Substitutions in a nanobody against a Bacteroidota general stress protein

Target, a general stress protein from Bacteroidota: MKEEQNQDVSKLVDLVKDVRSCMLITIEKYTDILAGRPMGISKIEEDGTMWFFTKTTSQKVDEIEQNSQISLAIMSESKNIYLMINGTADLSYDYGKMKELWNPAMKAWFPEGLEDPDMMLIKVTPSEARYWDSSASKMIVALNMVKAIVTGKEYNEGTHGKIRL

Starting nanobody, numbered sequentially along the chain: QVQLVETGGGLVQPGGSLRLSCTASGYTLTDYVSNWVRQAPGKGLEWLSGILRGGKLTYYVDSVKGRFTISRDNAKNTLYLQMNSLQPDDTAVYFCARGKSIPPFGGGIDYWGQGTQVTVSS

Here is the predicted structure of the unmutated complex.
């Protein structure tokens, strides 16, 4: 079980490392409509955790505060990567992490640098991820953190790209 | 005109509780991040707690986690700090503060209340 999850997470990490951007999808306040915007992935950790810089004053921050469920859509035609990630977002003021992730190009968005009062991090914890396998012409489940707990049964249907209910 | 008014300070014995209130006028609390900050005698400002615009996410300095609770009543445009298990080193002037963000990330605070004195003494 744990070894299988680590292998799935390793595949997810490899795919994300090759791509610089995604669409981050939130649930819009009051309407339940999905709202998306392009975002750069600052880092993906070995456990699949992903970090983003954002402005505290942005609408997506209010949406995440209301509902922490988010999705990431990642596509690279040149690298043949098509990836969907579902998970939860935490809004973070971890100054140490901001310093770790900072690069000078970010002054275009945060003119005061690491002391910019509008700076905030989004920490995404993935719970489900699927990618397109072009050799099999189907979506493959790369991560599913809930299958064994919910049913008491191991999830064995994940070798194909079908949606689990 | 933006104004923040703290009330609810006073003298309390060690182990006691107080609830501070901060009533805002001239703006709506839900449009900003709200903070509680204190200044002990002869010391600098210490950020204690913050609450985001939606009112669901709160943040605390480690020394008050589990003892202090930030909350707000949107209908009354009032911010609260419930302080439990108070000790003598909690003695300070307590301020509510409005801003973009949670300190200490620079000058994200643009308005302060005048403060309310809390004294913890036997």
């Amino acid at each position: 079980m744990k070894e299988e999850q680590n292998q799935d997470v390793s595949k997810l990490v490899d795919l994300v490392k090759d791509v610089r951007s995604c669409m981050l999808i939130t649930i819009e306040k009051y309407t339940d409509i999905l709202a998306g915007r392009p975002m750069g992935i600052s880092k993906i950790e070995e456990d699949g955790t992903m970090w983003f810089f954002t402005k505290t004053t942005s609408q997506k921050v209010d949406e995440i505060e209301q509902n922490s469920q988010i999705s990431l859509a990642i596509m690279s035609e040149s690298k043949n990567i098509y990836l969907m990630i579902n998970g939860t977002a935490d809004l973070s003021y971890d100054y140490g992490k901001m310093k770790e992730l900072w690069n000078p190009a970010m002054k275009a968005w945060f003119p005061e640098g690491l002391e910019d009062p509008d700076m905030m991090l989004i920490k995404v914890t993935p719970s489900e991820a699927r990618y397109w396998d072009s050799s099999a012409s189907k979506m493959i489940v790369a991560l599913n953190m809930v299958k064994a707990i919910v049913t008491g049964k191991e999830y064995n249907e994940g070798t194909h790209g079908k949606i689990r209910l | 005109q933006v104004q923040l008014v703290e009330t609810g300070g006073g003298l309390v014995q060690p182990g006691g509780s107080l609830r501070l209130s901060c009533t805002a006028s001239g703006y709506t609390l839900t449009d900003y991040v709200s903070n509680w900050v204190r200044q002990a005698p002869g010391k600098g400002l210490e950020w204690l707690s913050g609450i985001l615009r939606g009112g669901k996410l709160t943040y605390y300095v480690d020394s008050v986690k589990g003892r202090f609770t930030i909350s707000r009543d949107n209908a009354k445009n009032t911010l609260y700090l419930q302080m439990n298990s108070l000790q003598p080193d909690d003695t300070a002037v307590y301020f509510c503060a409005r801003g973009k963000s949670i300190p200490p990330f620079g000058g994200g605070i643009d308005y302060w209340g005048q403060g309310t004195q809390v004294t913890v003494s036997s």

Every structure and binding outcome described here was predicted by computation, not measured.

1. The first mutant combined R53K and I102T. In the nanobody's CDR2 loop, Arg53 had formed a salt bridge with target Asp62 and a hydrogen bond to the Thr56 backbone, while Ile102 in CDR3 lay against target Tyr93. The pair was predicted to impair binding severely, and no reliable complex emerged. Lysine offers fewer hydrogen-bond donors than arginine, and threonine less nonpolar surface than isoleucine, so either could have contributed.

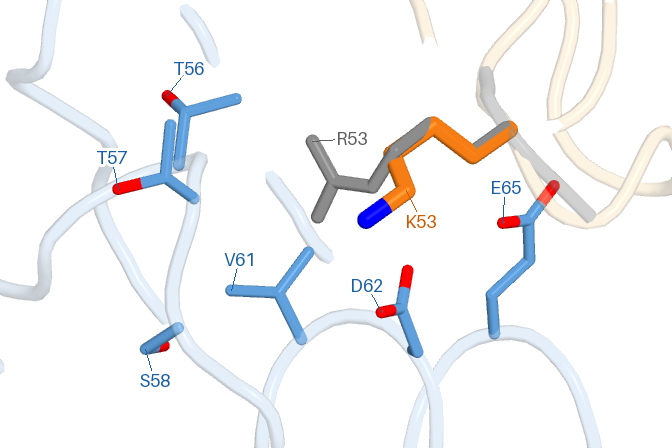
R53K laid onto the earlier pose, with the old side chain gray, the new one orange and target residues, including Thr56 and Asp62, blue. The close-ups each come from a single predicted structure, whose polar contacts are dashed; the text goes by what most predictions agree on, which may be fewer bonds.

2. F105I and G107F altered CDR3, where Phe105 had rested on target Tyr93 and Tyr95 and Gly107 had grazed target Pro117. This mutant was predicted to be highly damaging and could not be placed with confidence. Lost aromatic packing or added bulk may have been responsible.

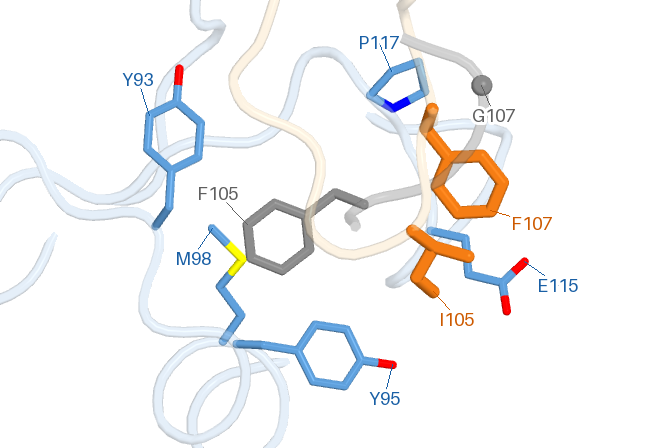
F105I and G107F superimposed on the earlier pose, near target Tyr93, Tyr95 and Pro117.

3. K56R was paired with S101G. Nanobody Lys56 had held target Glu65 through packing and a main-chain hydrogen bond, and had also bonded to the Gln66 backbone. Nanobody Ser101 had packed against target Pro117 and bonded to its backbone. Binding was predicted to be greatly impaired. Without a dependable pose, the two effects could not be separated.

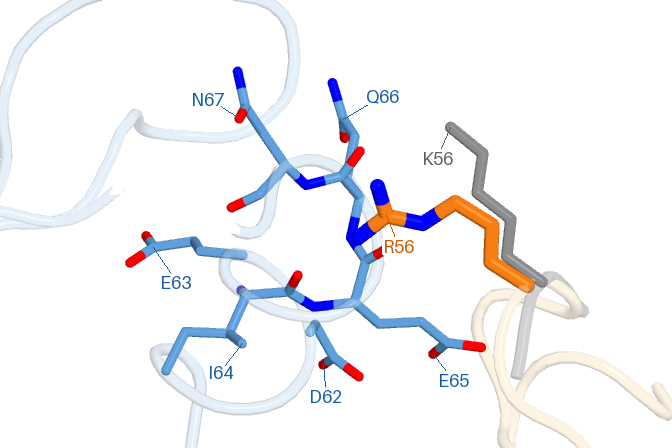
K56R overlaid on the earlier pose, beside target Glu65 and Gln66.

4. G54H and K56N replaced two CDR2 residues whose backbones had hydrogen-bonded to target Glu65. Together they were predicted to be very damaging, leaving the nanobody's position uncertain. The substitutions may have distorted the turn that presented those backbone groups to the glutamate.

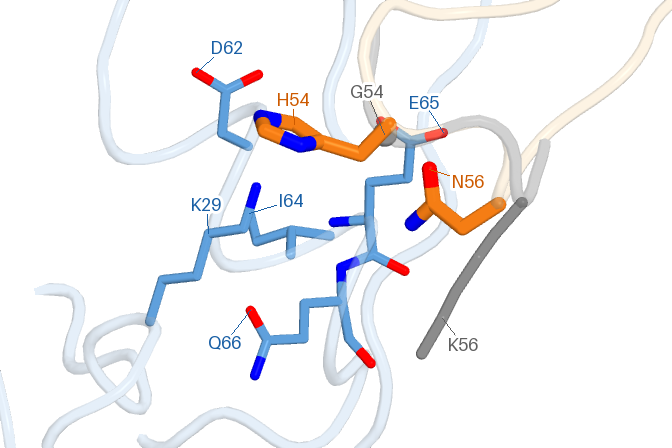
G54H and K56N laid onto the earlier pose, near target Asp62, Glu65 and Gln66.

5. L52F and G107R changed both loops. Nanobody Leu52 had contacted target Glu65 and Met120, whereas Gly107 had scarcely reached target Pro117. The combination was predicted to improve binding and became the working design. Phe52 kept the leucine's partners and added target Val61 and Tyr93, while Arg107 lay against target Glu115 and formed a salt bridge with it. Fuller nonpolar packing and the new charge pair could both have helped.

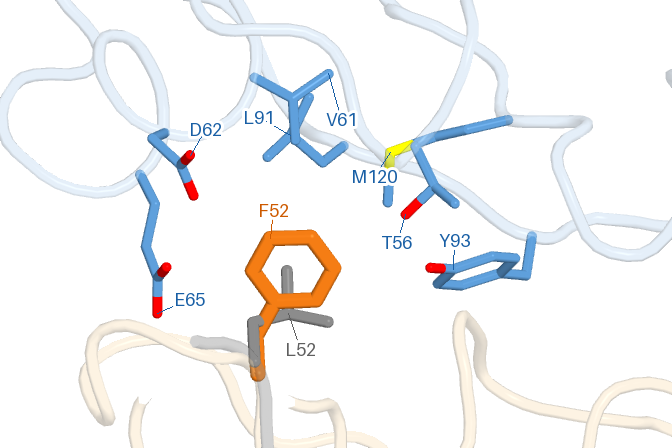
L52F among target Val61, Glu65, Tyr93 and Met120.

6. K56S and G108E came next. Nanobody Lys56 had packed against and hydrogen-bonded to target Glu65 and Gln66, and Gly108 had brushed target Pro117. The substitutions were predicted to impair binding sharply, with no trustworthy pose. Serine may have been too short to replace lysine, or the new glutamate may have been repelled by the acidic surface around target Glu115.

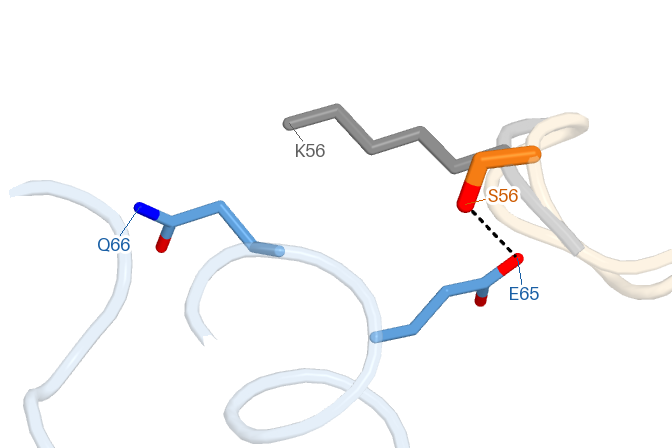
K56S beside target Glu65 and Gln66.

7. R53F and Y59M replaced Arg53, the partner of target Thr56 and Asp62, and Tyr59, which had bonded to the target's Leu91 backbone and leaned on its Tyr93. This pair was predicted to be severely damaging. No convincing complex was obtained, plausibly because neither new side chain could donate the original hydrogen bonds.

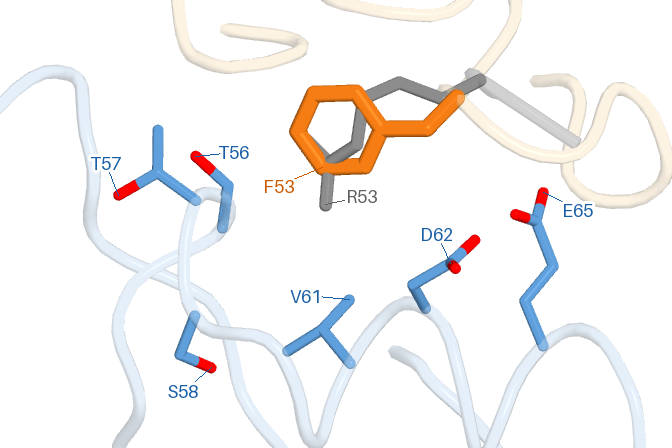
R53F near target Thr56, Val61 and Asp62.

8. R53K and K56R exchanged the basic residues facing target Thr56 and Asp62, and Glu65 and Gln66, respectively. The exchange was predicted to impair binding greatly. Lys53 retained both of the arginine's interactions, but Arg56 lacked the bond to the target's Gln66 backbone, and nanobody Arg107 lost its salt bridge to target Glu115. These losses only partly explained so large an effect, although preserving charge was evidently insufficient.

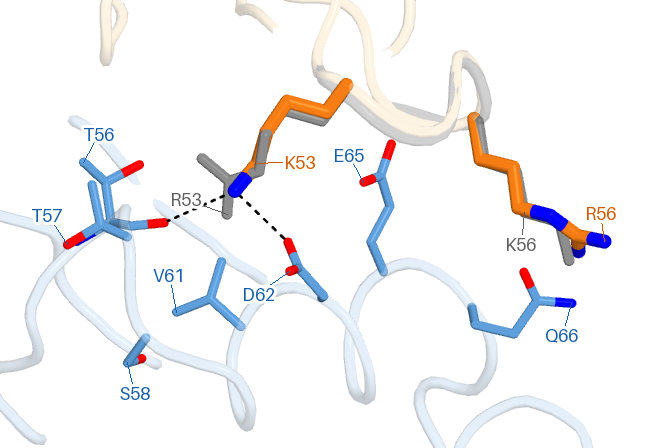
R53K and K56R with target Thr56, Asp62, Glu65 and Gln66.

9. G54N alone replaced a glycine whose backbone had bonded to target Glu65. It was predicted to be highly damaging, and the binding mode was unresolved. Glycine adopts backbone angles and fits spaces that other residues often cannot, and this turn probably depended on one of those properties.

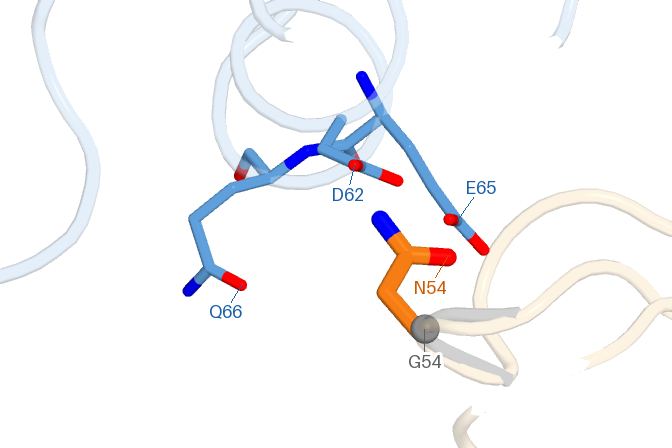
G54N superimposed on the earlier pose, near target Asp62, Glu65 and Gln66.

10. I102Y put an aromatic ring where isoleucine had touched target Tyr93. The substitution was predicted to impair binding. Tyr102 still met that tyrosine, but the salt bridge from nanobody Arg107 to target Glu115 disappeared, suggesting that the larger side chain had disturbed CDR3.

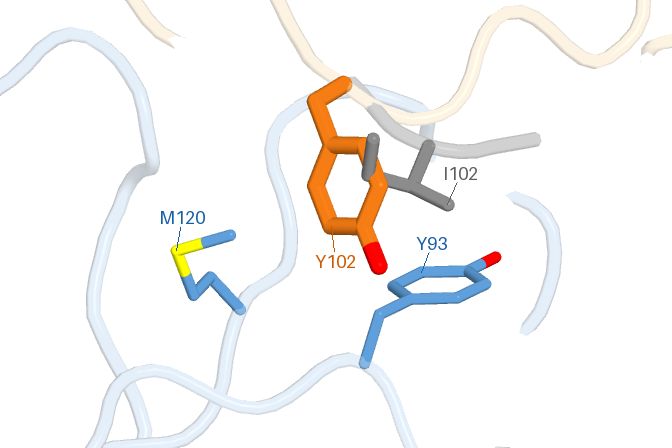
I102Y beside target Tyr93 and Met120.

11. I102F and R107I changed the residues that had contacted target Tyr93 and paired with target Glu115, respectively. The mutant was predicted to be damaging. Phe102 remained on Tyr93, and Ile107 lay against target Glu115 and Pro117 but could form no salt bridge. As in the preceding mutant, a ring at position 102 coincided with loss of the charge pair, and either may have mattered.

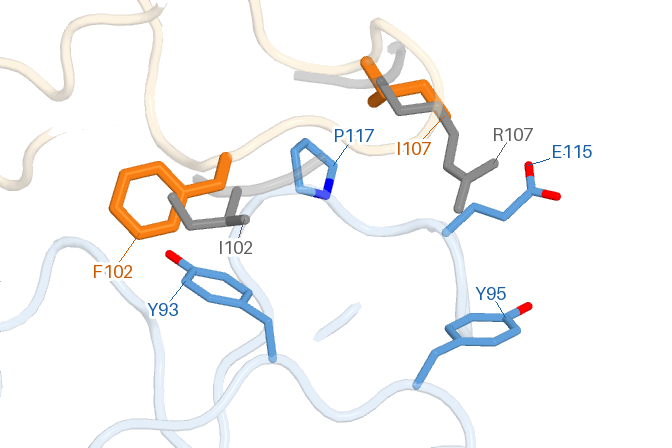
I102F and R107I with target Tyr93, Glu115 and Pro117.

12. F52G and R107G removed two side chains. Phe52 had sat among target Val61, Glu65, Tyr93 and Met120, and Arg107 had engaged target Glu115. Their removal was predicted to impair binding severely. No reliable pose remained, consistent with an emptied nonpolar pocket and a missing salt bridge.

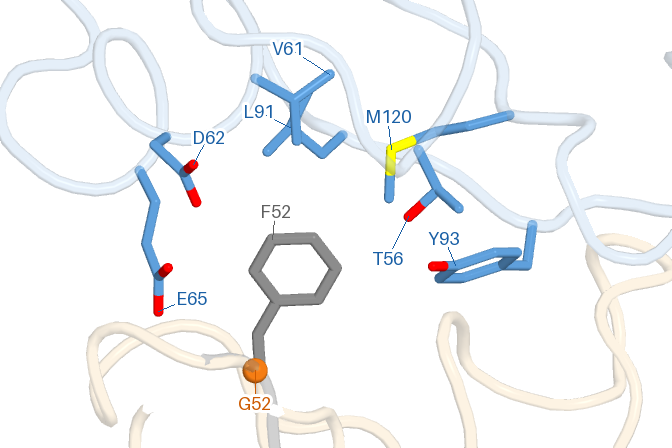
F52G overlaid on the earlier pose, among target Val61, Tyr93 and Met120.

13. P104L replaced a CDR3 proline that had made no persistent target contact. It was predicted to be advantageous and joined the working design. Leu104 reached target Tyr93, and nanobody Lys100 and Phe105 gained contacts with target Pro117 and Tyr95, respectively, although Arg107 lost its packing against target Glu115. The benefit probably came from added nonpolar contact, perhaps helped by release of the proline's backbone constraint.

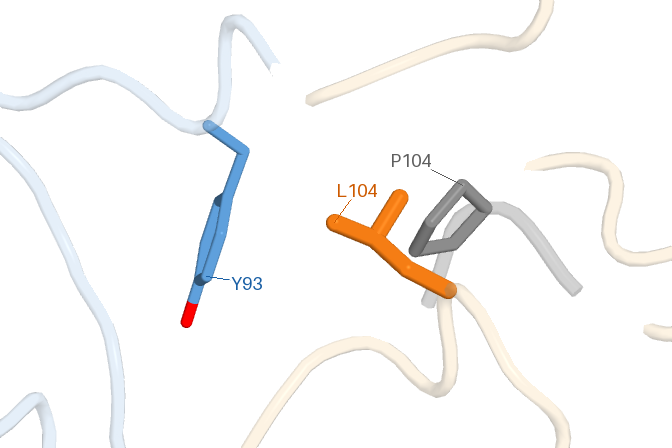
P104L beside target Tyr93.

14. S101G was combined with G106L. Nanobody Ser101 had by now hydrogen-bonded to both target Tyr93 and the Pro117 backbone, while Gly106 had no steady partner. Binding was predicted to improve, and both substitutions were carried forward. Gly101 only grazed target Thr56 and Tyr93, and Leu106 made no lasting contact. However, the nanobody's Ile102 backbone now bonded to Tyr93, and Arg107 settled back against target Glu115 as Lys100 left target Pro117. The gain therefore seemed indirect, arising from a resettled loop.

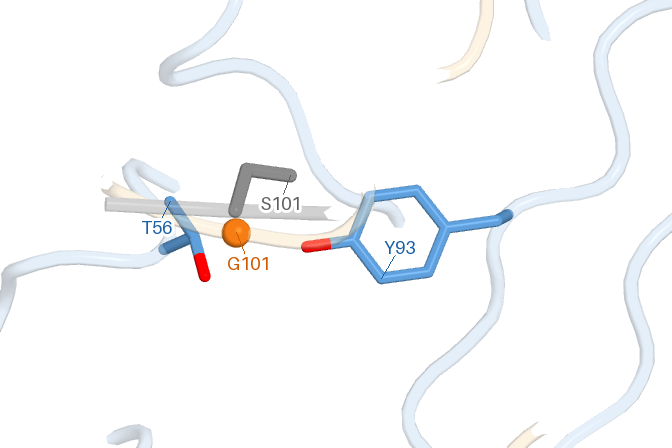
S101G near target Thr56 and Tyr93, with the previous nanobody laid onto the new pose.

15. L104W and F105I altered neighbors in CDR3. Leu104 had touched target Tyr93 and Leu165, and Phe105 target Tyr95 and Glu115. The pair was predicted to be very damaging. The pose shifted, with Trp104 keeping only Tyr93 and Ile105 only Glu115. Nanobody Phe52 gained contact with target Glu65, but Arg107 lost its bridge to Glu115. Shape apparently mattered here as well as hydrophobicity.

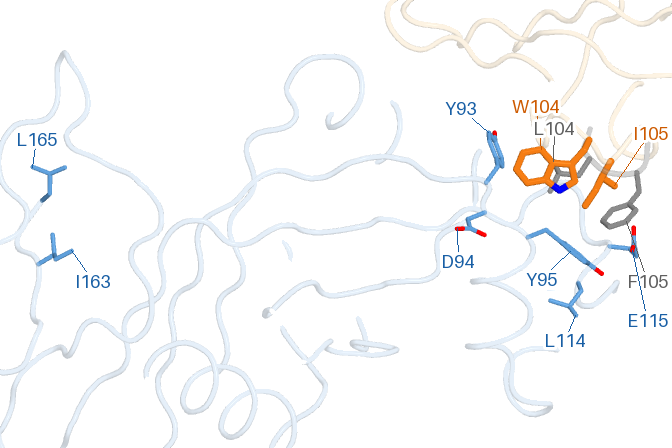
L104W and F105I with target Tyr93, Tyr95, Glu115 and Leu165.

16. Y59F accompanied G101D. Nanobody Tyr59 had bonded to the target's Leu91 backbone and rested on its Tyr93, Gly161 and Ile163, while Gly101 had lightly touched target Thr56 and Tyr93. These substitutions were predicted to impair binding greatly and yielded no credible pose. Loss of the tyrosine hydroxyl or introduction of a charge into a confined space could have accounted for this.

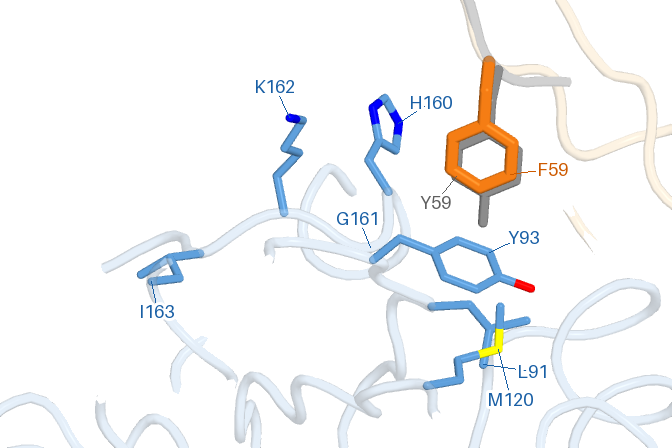
Y59F near target Leu91, Tyr93, Gly161 and Ile163.

17. F52N and G108V replaced the ring lying against target Val61, Tyr93 and Met120 and a glycine at the edge of target Pro117. The mutant was predicted to be severely damaging, and its placement was uncertain. Small, polar asparagine probably suited the pocket poorly, though valine may also have strained CDR3.

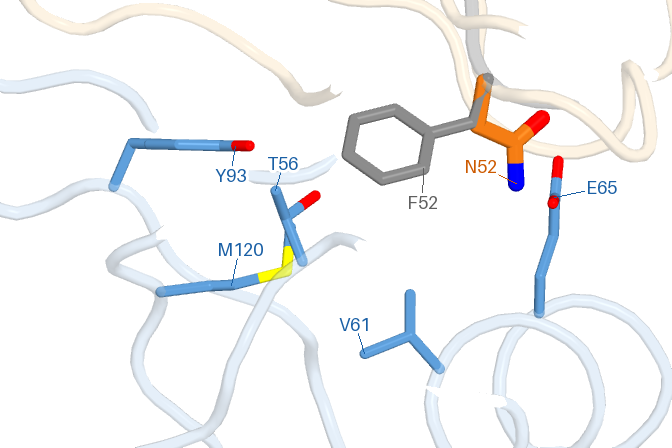
F52N laid onto the earlier pose, among target Val61, Tyr93 and Met120.

18. F52Y was paired with T58H. Nanobody Phe52 had occupied the same pocket, and Thr58 had skimmed target Thr159, His160 and Gly161. The pair was predicted to be tolerated, with essentially no change, and the working design was retained. Tyr52 preserved the packing and added hydrogen bonds to target Thr56 and Tyr93, while His58 found no stable partner. The new bonds may merely have repaid the cost of removing the hydroxyl from water.

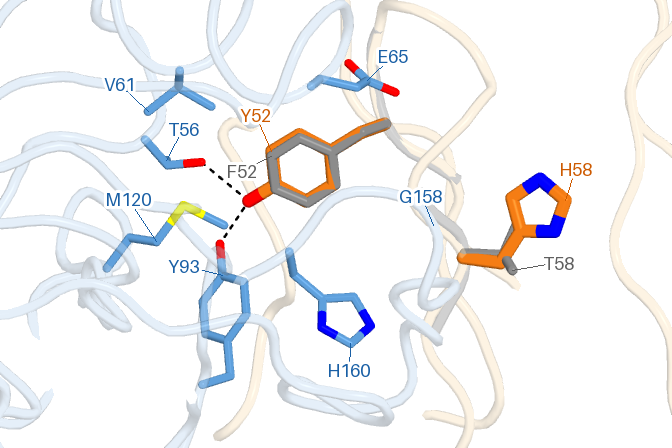
F52Y and T58H with target Thr56, Tyr93, Met120 and His160.

The best design overall carried L52F, S101G, P104L, G106L and G107R, and was predicted to bind far better than the starting nanobody.

Final sequence: QVQLVETGGGLVQPGGSLRLSCTASGYTLTDYVSNWVRQAPGKGLEWLSGIFRGGKLTYYVDSVKGRFTISRDNAKNTLYLQMNSLQPDDTAVYFCARGKGIPLFLRGIDYWGQGTQVTVSS

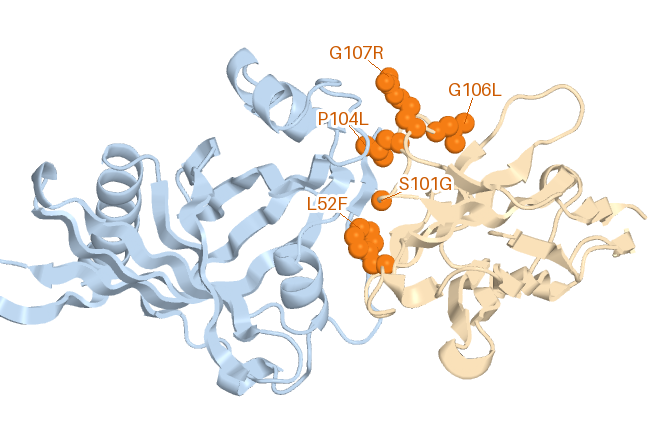
The final complex, with the target pale blue, the nanobody pale orange and side chains differing from the start as orange spheres.

The predictions favored a CDR2 turn whose backbone, from positions 54 to 57, hydrogen-bonded to target Glu65, with glycine at 54. Around it, the best design kept Arg53 for target Asp62 and Thr56, Lys56 for target Gln66, and Tyr59 for the target's Leu91 backbone, although these three were only ever changed in double mutants. The models also favored nonpolar packing around target Tyr93 and Tyr95, supplied by an aromatic ring at nanobody position 52 together with Ile102, Leu104 and Phe105. Arg107 complemented target Glu112 and Glu115, and Gly101 with Leu106 was favored as a pair.

Changes to avoid, on the same computed evidence, were replacement of Gly54, small residues at 52, aromatic rings at 102, isoleucine at 105, acidic residues at 101 or 108, and substitutions that broke the Arg107 salt bridge. Of these, only G54N and I102Y were tested alone.